# Minibinder side chains at the surface of a bacterial nucleotidyltransferase

The target was a bacterial nucleotidyltransferase, or a domain of one: MTKLEALKKQYKKALLRFEEILAEEKNDIVRDSAIKRFEFTFDLSWKLIKAFLEEEKGIKCVSPKECFRQAYRQGIIGYDDFWLKMADWRNETVHTYGEKFADTFYEKLPAAIERFKLLKKKLLDNAGR

The starting design was an 88-residue minibinder: DEWLELFDEMAEEFDELFRRAFRALKELPGDGDGDDLRELIMALLDLFWRAWREFFDLFDDEDDDDDDDDDDDDDLLLRRLLEELRLA

A model of the two together, with the target as the first chain:
Amino acid sequence: MTKLEALKKQYKKALLRFEEILAEEKNDIVRDSAIKRFEFTFDLSWKLIKAFLEEEKGIKCVSPKECFRQAYRQGIIGYDDFWLKMADWRNETVHTYGEKFADTFYEKLPAAIERFKLLKKKLLDNAGR
Amino acid sequence: DEWLELFDEMAEEFDELFRRAFRALKELPGDGDGDDLRELIMALLDLFWRAWREFFDLFDDEDDDDDDDDDDDDDLLLRRLLEELRLA
């Protein structure tokens, strides 16, 4: 199993868990858990892109925003600055945040998961079973 | 290759732990009696997510000469946790 294959496997699982928590009725526990699931899925998303670019294209990127820009250039993701906004939001969650930020950010997670699903379809979608 | 298997096994264990903790939080009473246990479970979940993230970064860091040296605390924490886990 290669690094790229391991990242694909874990990204698929992380996205599934993110979908599951977003389907729950909102409360403080669901909200905080969903933010953690976003953090993990986001981290896997750009590391997956990084591994793909290195192994398949010979392109190196070393930060989330750089990797998203390269992914756009290579046709892996569409033109969508929301990926760059997610990187900003991910940086906000490194620090302790208040309940108001968490509630506001929770409302953005459905849009985030849509982008993660598109990436899954592009990189993990194989005709083989 | 052993590193990839460890990564996969650790990811499975973290996923199971988080699912069990989430179910426990949903089953706690909503009154004050469950508040201390709820806070403890939430703190434990936060610790597990930090440990998992640092483990994930170790998995991906094989040959960068990255000397920005801004995040040493997170690496040290994860390596300590991994060593304590290997105690068992």

The site was mostly helical, with the target's hydrophobic L7, I21, I29, V30, F40 and L44 set among charged residues, many of them basic. Binder helix 1 ran from the target's N-terminus past K13 and R17 to E24 and I29, while helix 2 lay across K36, F40 and K47. All structures and outcomes described here were computed, so they are plausible predictions that no experiment has checked.

Every mutation was in the binder, and each variant was built on the best design so far.

## The contacts around target I29 and F40

One would expect the first variant, with L4I, I41F and W52F, to bind about as tightly as the starting design. The binder shifted, and its residue 4 moved from target M1 and T2 to K3. The new ring at 41 reached target I29, while the smaller ring at 52 lost hold of target F40. Gains and losses may have cancelled, and the mutations were not kept.

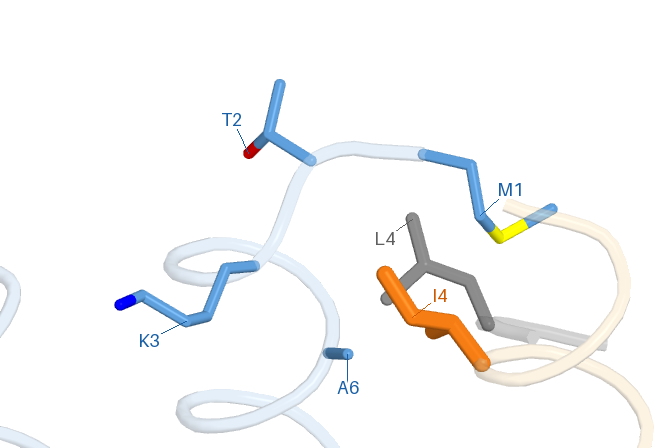
L4I beside target M1, T2, K3 and A6, with the old side chain in gray, the new one in orange and target residues in blue. Here and below, any dashes link polar atoms that lie close in one sampled model; a bond that most other predictions lack is treated as absent in the text.

Carrying I41F alone, the binder was predicted to bind worse than the starting design. Its I41 had made no steady contact with the target, and the variant had no reliable docked position. Phenylalanine had been tolerated alongside L4I and W52F, so its fit probably depended on the surrounding pose.

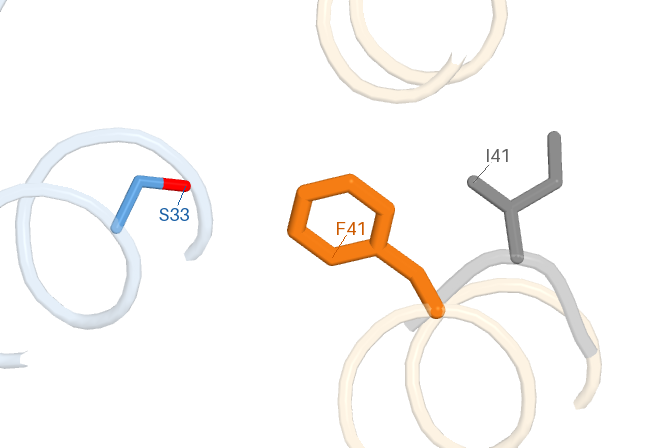
I41F near target S33.

## The charged contacts and their neighbors

Benchmarked against the starting design, the variant with R19K and D57G ranked higher for predicted binding. Binder R19 had formed a salt bridge with target E20, but had also pressed against the like-charged target R17. The shorter lysine kept the bridge without that crowding, which may have eased repulsion. Glycine at 57 gave up a bridge to target K47.

The pose also moved. Binder L4 gained packing on target A6 and a backbone hydrogen bond to Q10, while binder F7 lost Q10. Binder D8 traded its K9 packing and Q10 hydrogen bond for a bridge to target K13. Neither mutation could be credited separately, and both were carried forward.

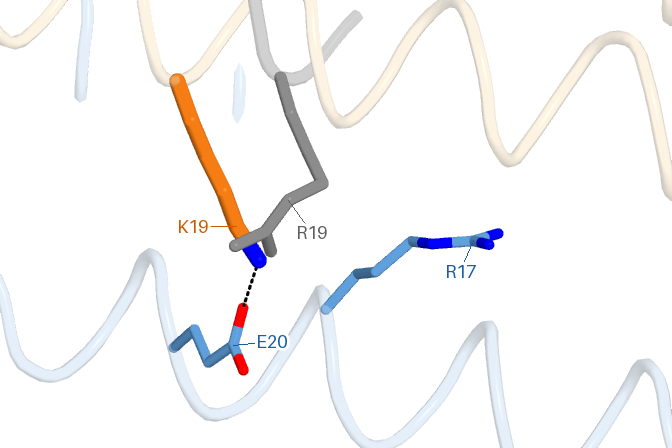
R19K with target R17 and E20.

The complex with the D15I variant was predicted to be far weaker than that of the best design so far. Binder D15 had rested against target R17, although near the like-charged E20, and with isoleucine the model found no dependable pose. A carboxylate probably suited this arginine-bearing surface much better than a hydrocarbon, even with an acid nearby.

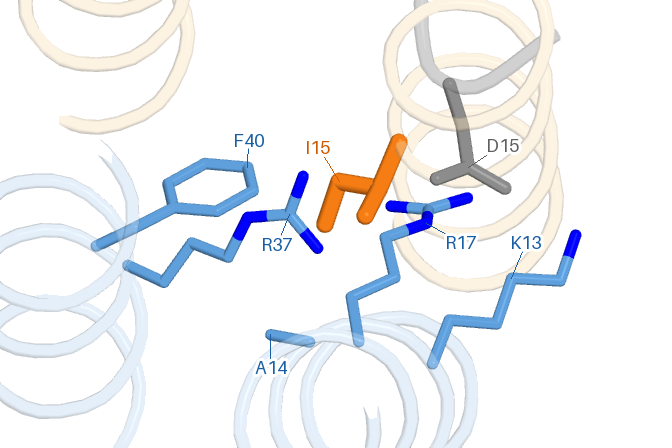
D15I among target K13, A14, R17, R37 and F40, with the variant overlaid on the earlier design's pose.

One would expect the variant with K26H and F59E to bind far more weakly than the best design so far. Binder K26 had bridged to target E24, and F59 had packed against target K3, L7 and K47. Histidine is shorter than lysine and mostly neutral, while glutamate would bring charge up to a leucine. Either could explain why the placement became uncertain.

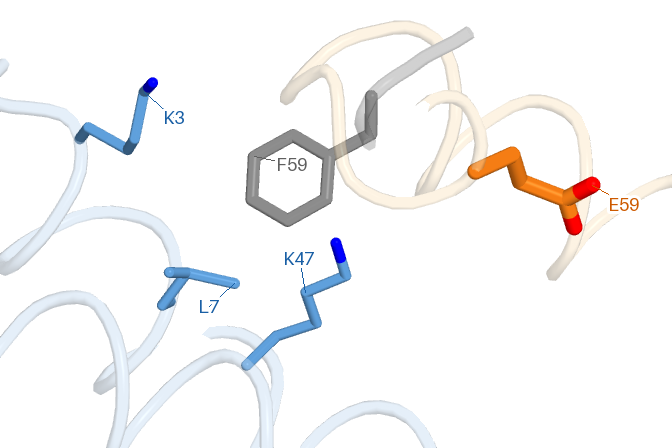
F59E with target K3, L7 and K47, with the variant overlaid on the earlier design's pose.

Carrying L4F and F22L, the binder was predicted to bind much worse than the best design so far, and had no convincing pose. Binder L4 had lain against target A6, where a ring may have been too bulky. Binder F22 had covered target E24, I29 and V30, a patch that leucine might fill less completely.

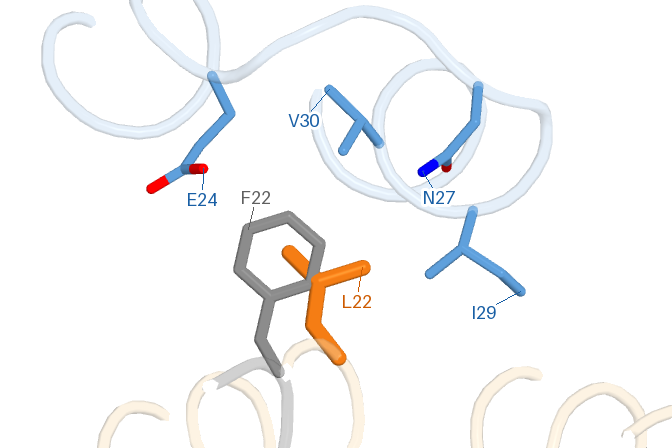
F22L with target E24, N27, I29 and V30.

The variant with E5Y, D8N and F59W ranked far below the best design so far for predicted binding. Binder E5 had only grazed target M1, but D8 had bridged to both K9 and K13, which neutral asparagine could not do. Tryptophan also added bulk where binder F59 had met target K3, L7 and K47. With no trustworthy pose, the cause could not be narrowed down.

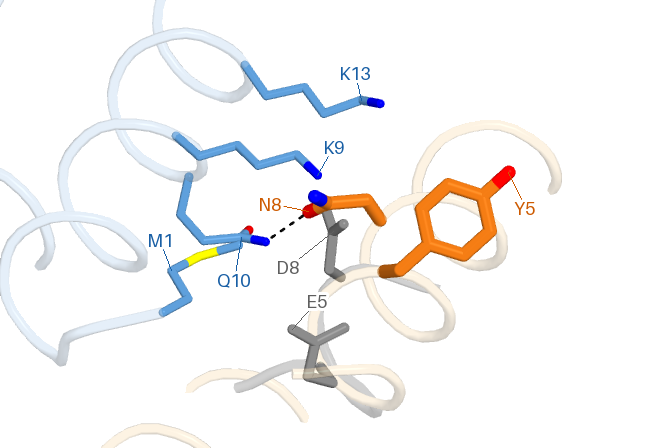
D8N and E5Y near target M1, K9, Q10 and K13.

## Helix 2 from target S33 to K47

The complex with the F48I and W52I variant was predicted to be much weaker than that of the best design so far. Both binder rings had packed on target F40, and W52 had also reached L44 and hydrogen-bonded to D43. The variant could not be docked with confidence. Short, beta-branched isoleucines probably covered this patch poorly, and they also favor helices only moderately.

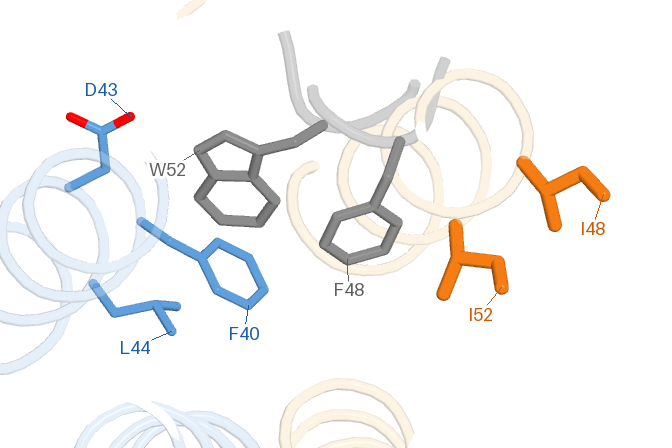
W52I and F48I opposite target F40, D43 and L44, with the variant overlaid on the earlier design's pose.

One would expect the variant with L45M and W52F to bind far more weakly than the best design so far. Binder L45 had packed on target S33, and methionine made that side chain more flexible. Phenylalanine at 52 could not donate tryptophan's hydrogen bond to target D43. No clear pose emerged, although W52F had been tolerated in the first variant, so the lost bond was an incomplete explanation.

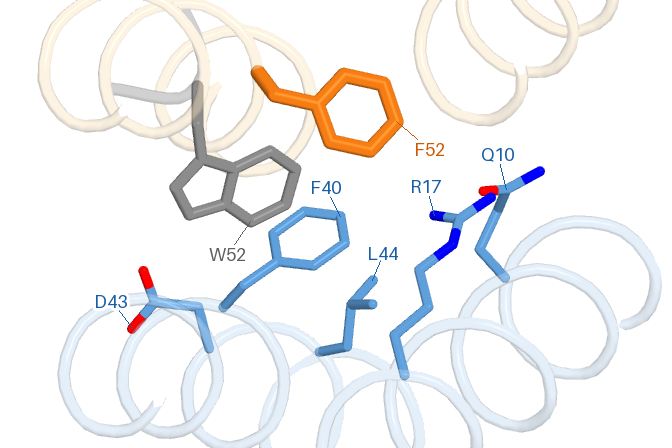
W52F with target Q10, R17, F40, D43 and L44.

Carrying D60E, the binder was predicted to bind about as well as the best design so far. Despite a shift in pose, either acid packed against target K47 and formed a salt bridge with it. The flexible lysine apparently accommodated both lengths, and D60 was retained.

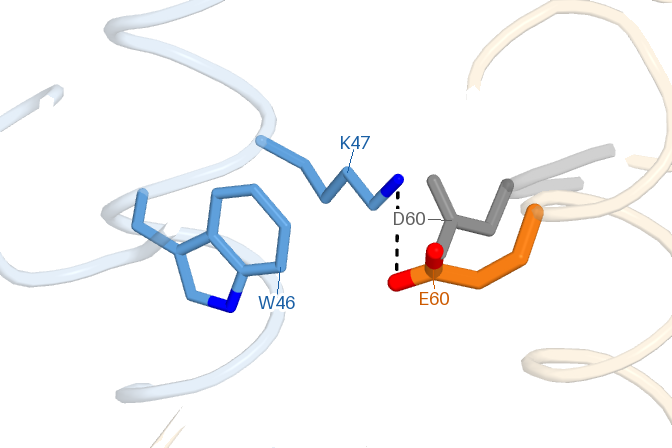
D60E beside target W46 and K47.

## The N-terminal half of helix 1

Benchmarked against the best design so far, the variant with D1S and E12D ranked higher for predicted binding. Binder D1 had hardly touched target M1, whereas serine hydrogen-bonded to its backbone. Aspartate at 12 lost glutamate's packing on target K13 but kept the bridges to K13 and R17, as the pose shifted. The new hydrogen bond or the shorter acid may have helped, and both mutations were kept.

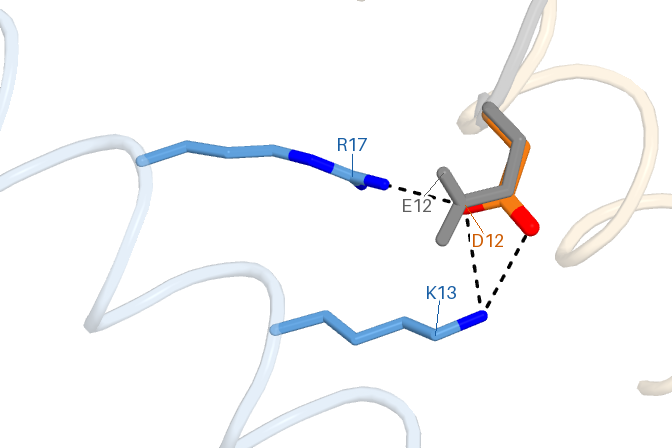
E12D with target K13 and R17.

The complex with the A11L and I41F variant was predicted to be far weaker than that of the best design so far, and its arrangement was unresolved. Binder A11 had just brushed target R17, and I41 by now packed on target I29. Both replacements were larger and may have prevented the helices from seating closely.

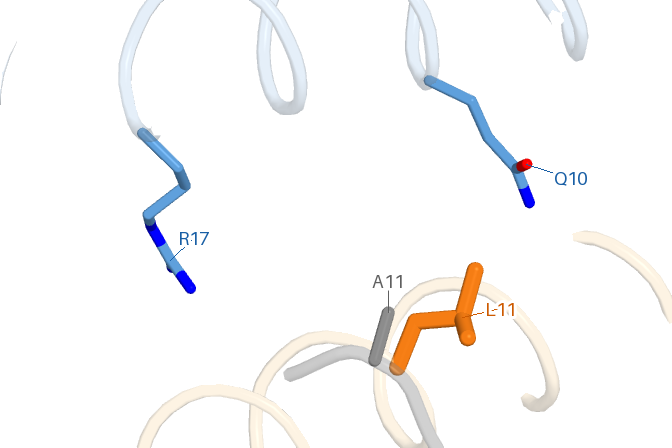
A11L near target Q10 and R17.

## Side-chain size along both helices

One would expect the W49T variant to bind more tightly than the best design so far. Binder W49 had packed on target K36 and E39, and threonine kept only K36. As the pose shifted, binder D15 gained a bridge to target R37 and binder F48 gained packing on F40. In exchange, binder F7 lost target F40, D8 lost its packing on K13, and binder R53 approached the like-charged target R90.

This mutation was tested alone, so the gain belonged to it, and it was carried forward. Removing the bulky indole probably let neighboring side chains settle better against the target.

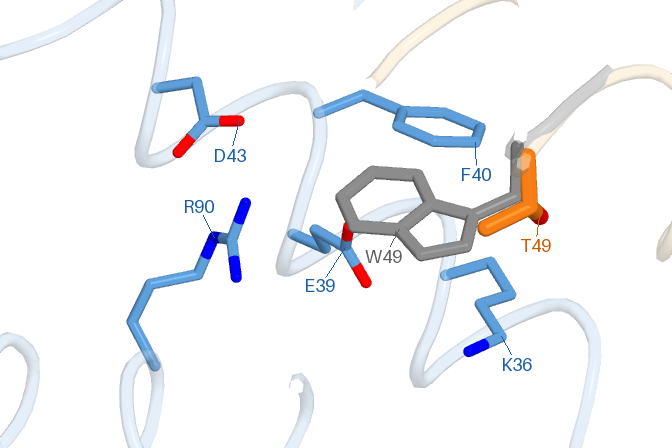
W49T with target K36, E39, F40, D43 and R90.

Carrying A11L and A24T, the binder was predicted to bind far worse than the best design so far. Leucine at 11 made no steady contact where alanine had grazed target R17, and neither residue at 24 engaged the target. The losses lay elsewhere: binder F18 left target I29, L45 left K36, and R53 lost a bridge to E39. Both variants containing A11L had fared badly, suggesting little room there, although it was never tested alone.

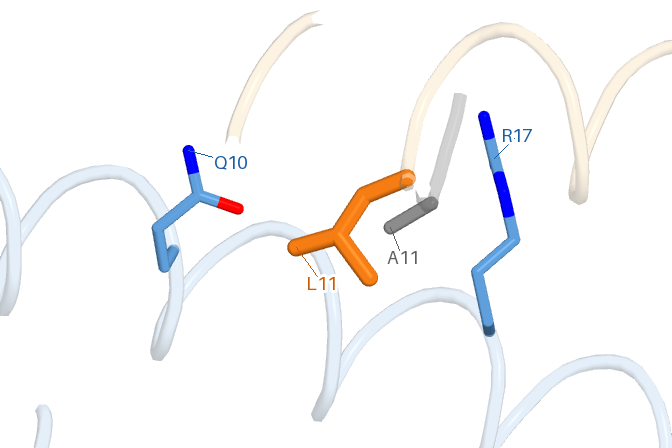
A11L beside target Q10 and R17.

The variant with P29F and F56L ranked much lower than the best design so far for predicted binding. Binder P29 lay in a loop without steady target contact, while F56 had packed on target D43 and K47. Replacing proline may have loosened the loop, or the smaller leucine may have fitted poorly in this setting. No reliable pose was available to settle the question.

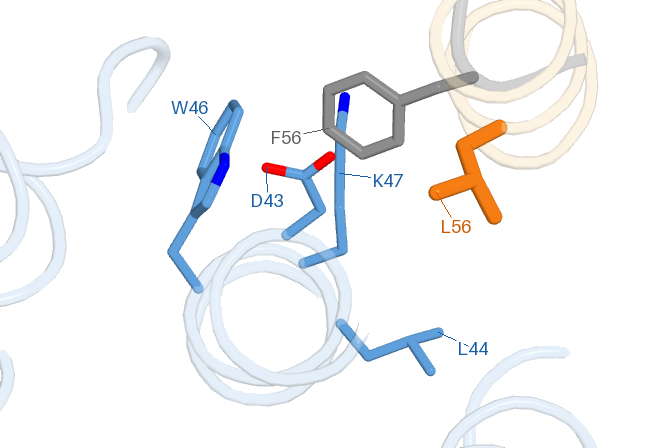
F56L with target D43, L44, W46 and K47.

The complex with the W52F, F56L and F59I variant was predicted to be tighter than that of the best design so far. Binder F52 kept the packing on target F40, D43 and L44 without the hydrogen bond. Binder L56 held target D43 but released K47, and I59 kept K3 while exchanging K47 for L7.

On helix 1, binder F7 regained target Q10, and D8 regained its K9 packing and Q10 hydrogen bond. Binder L4 lost its backbone bond to target Q10, D8 its packing there, and F18 its contact with I29. All three mutations were kept. Since W52F and F56L had each appeared in much weaker variants, the smaller side chains may have suited the surface only in this combination or background.

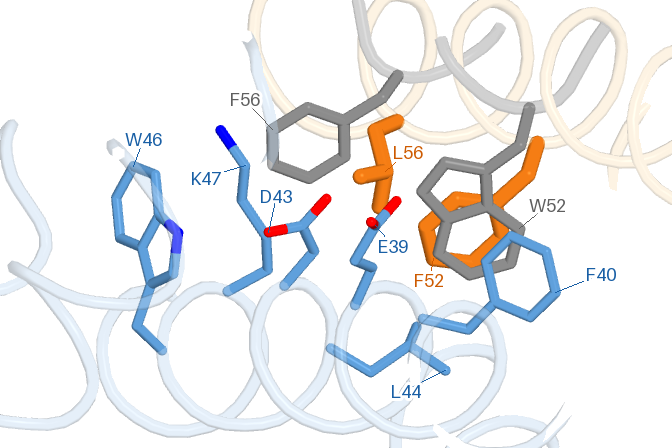
W52F and F56L with target E39, F40, D43, L44, W46 and K47.

## The resulting interface

That variant was the best overall, combining D1S, E12D, R19K, W49T, W52F, F56L, D57G and F59I. It had a confidently modelled interface and was predicted to bind far better than the starting design.

Its sequence was: SEWLELFDEMADEFDELFKRAFRALKELPGDGDGDDLRELIMALLDLFTRAFREFLGLIDDEDDDDDDDDDDDDDLLLRRLLEELRLA

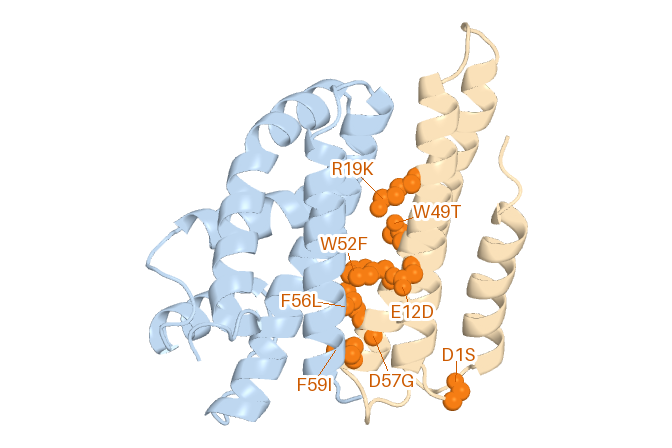
The whole final complex, with the target in pale blue, the binder in pale orange and side chains that differ from the start as orange spheres.

The predictions favored acids at binder positions 8, 12 and 15, facing target K9, K13 and R17, and either acid at 60 for target K47. Lysines at binder 19 and 26 complemented target E20 and E24. Hydrophobic packing came from binder F22 and I41 around target I29, L45 against target S33 and K36, and aromatic rings at 48 and 52 over target F40. Beside those rings, the model preferred threonine to tryptophan at 49 and, together with F52, medium-sized aliphatic residues at 56 and 59.

The predictions disfavored a hydrophobic replacement for binder D15 and, in most settings, phenylalanine at 41. On the weaker evidence of combined mutations, they also argued against enlarging A11, neutralizing D8 or K26, removing the rings at 22, 48 and 52, and placing glutamate or tryptophan at 59.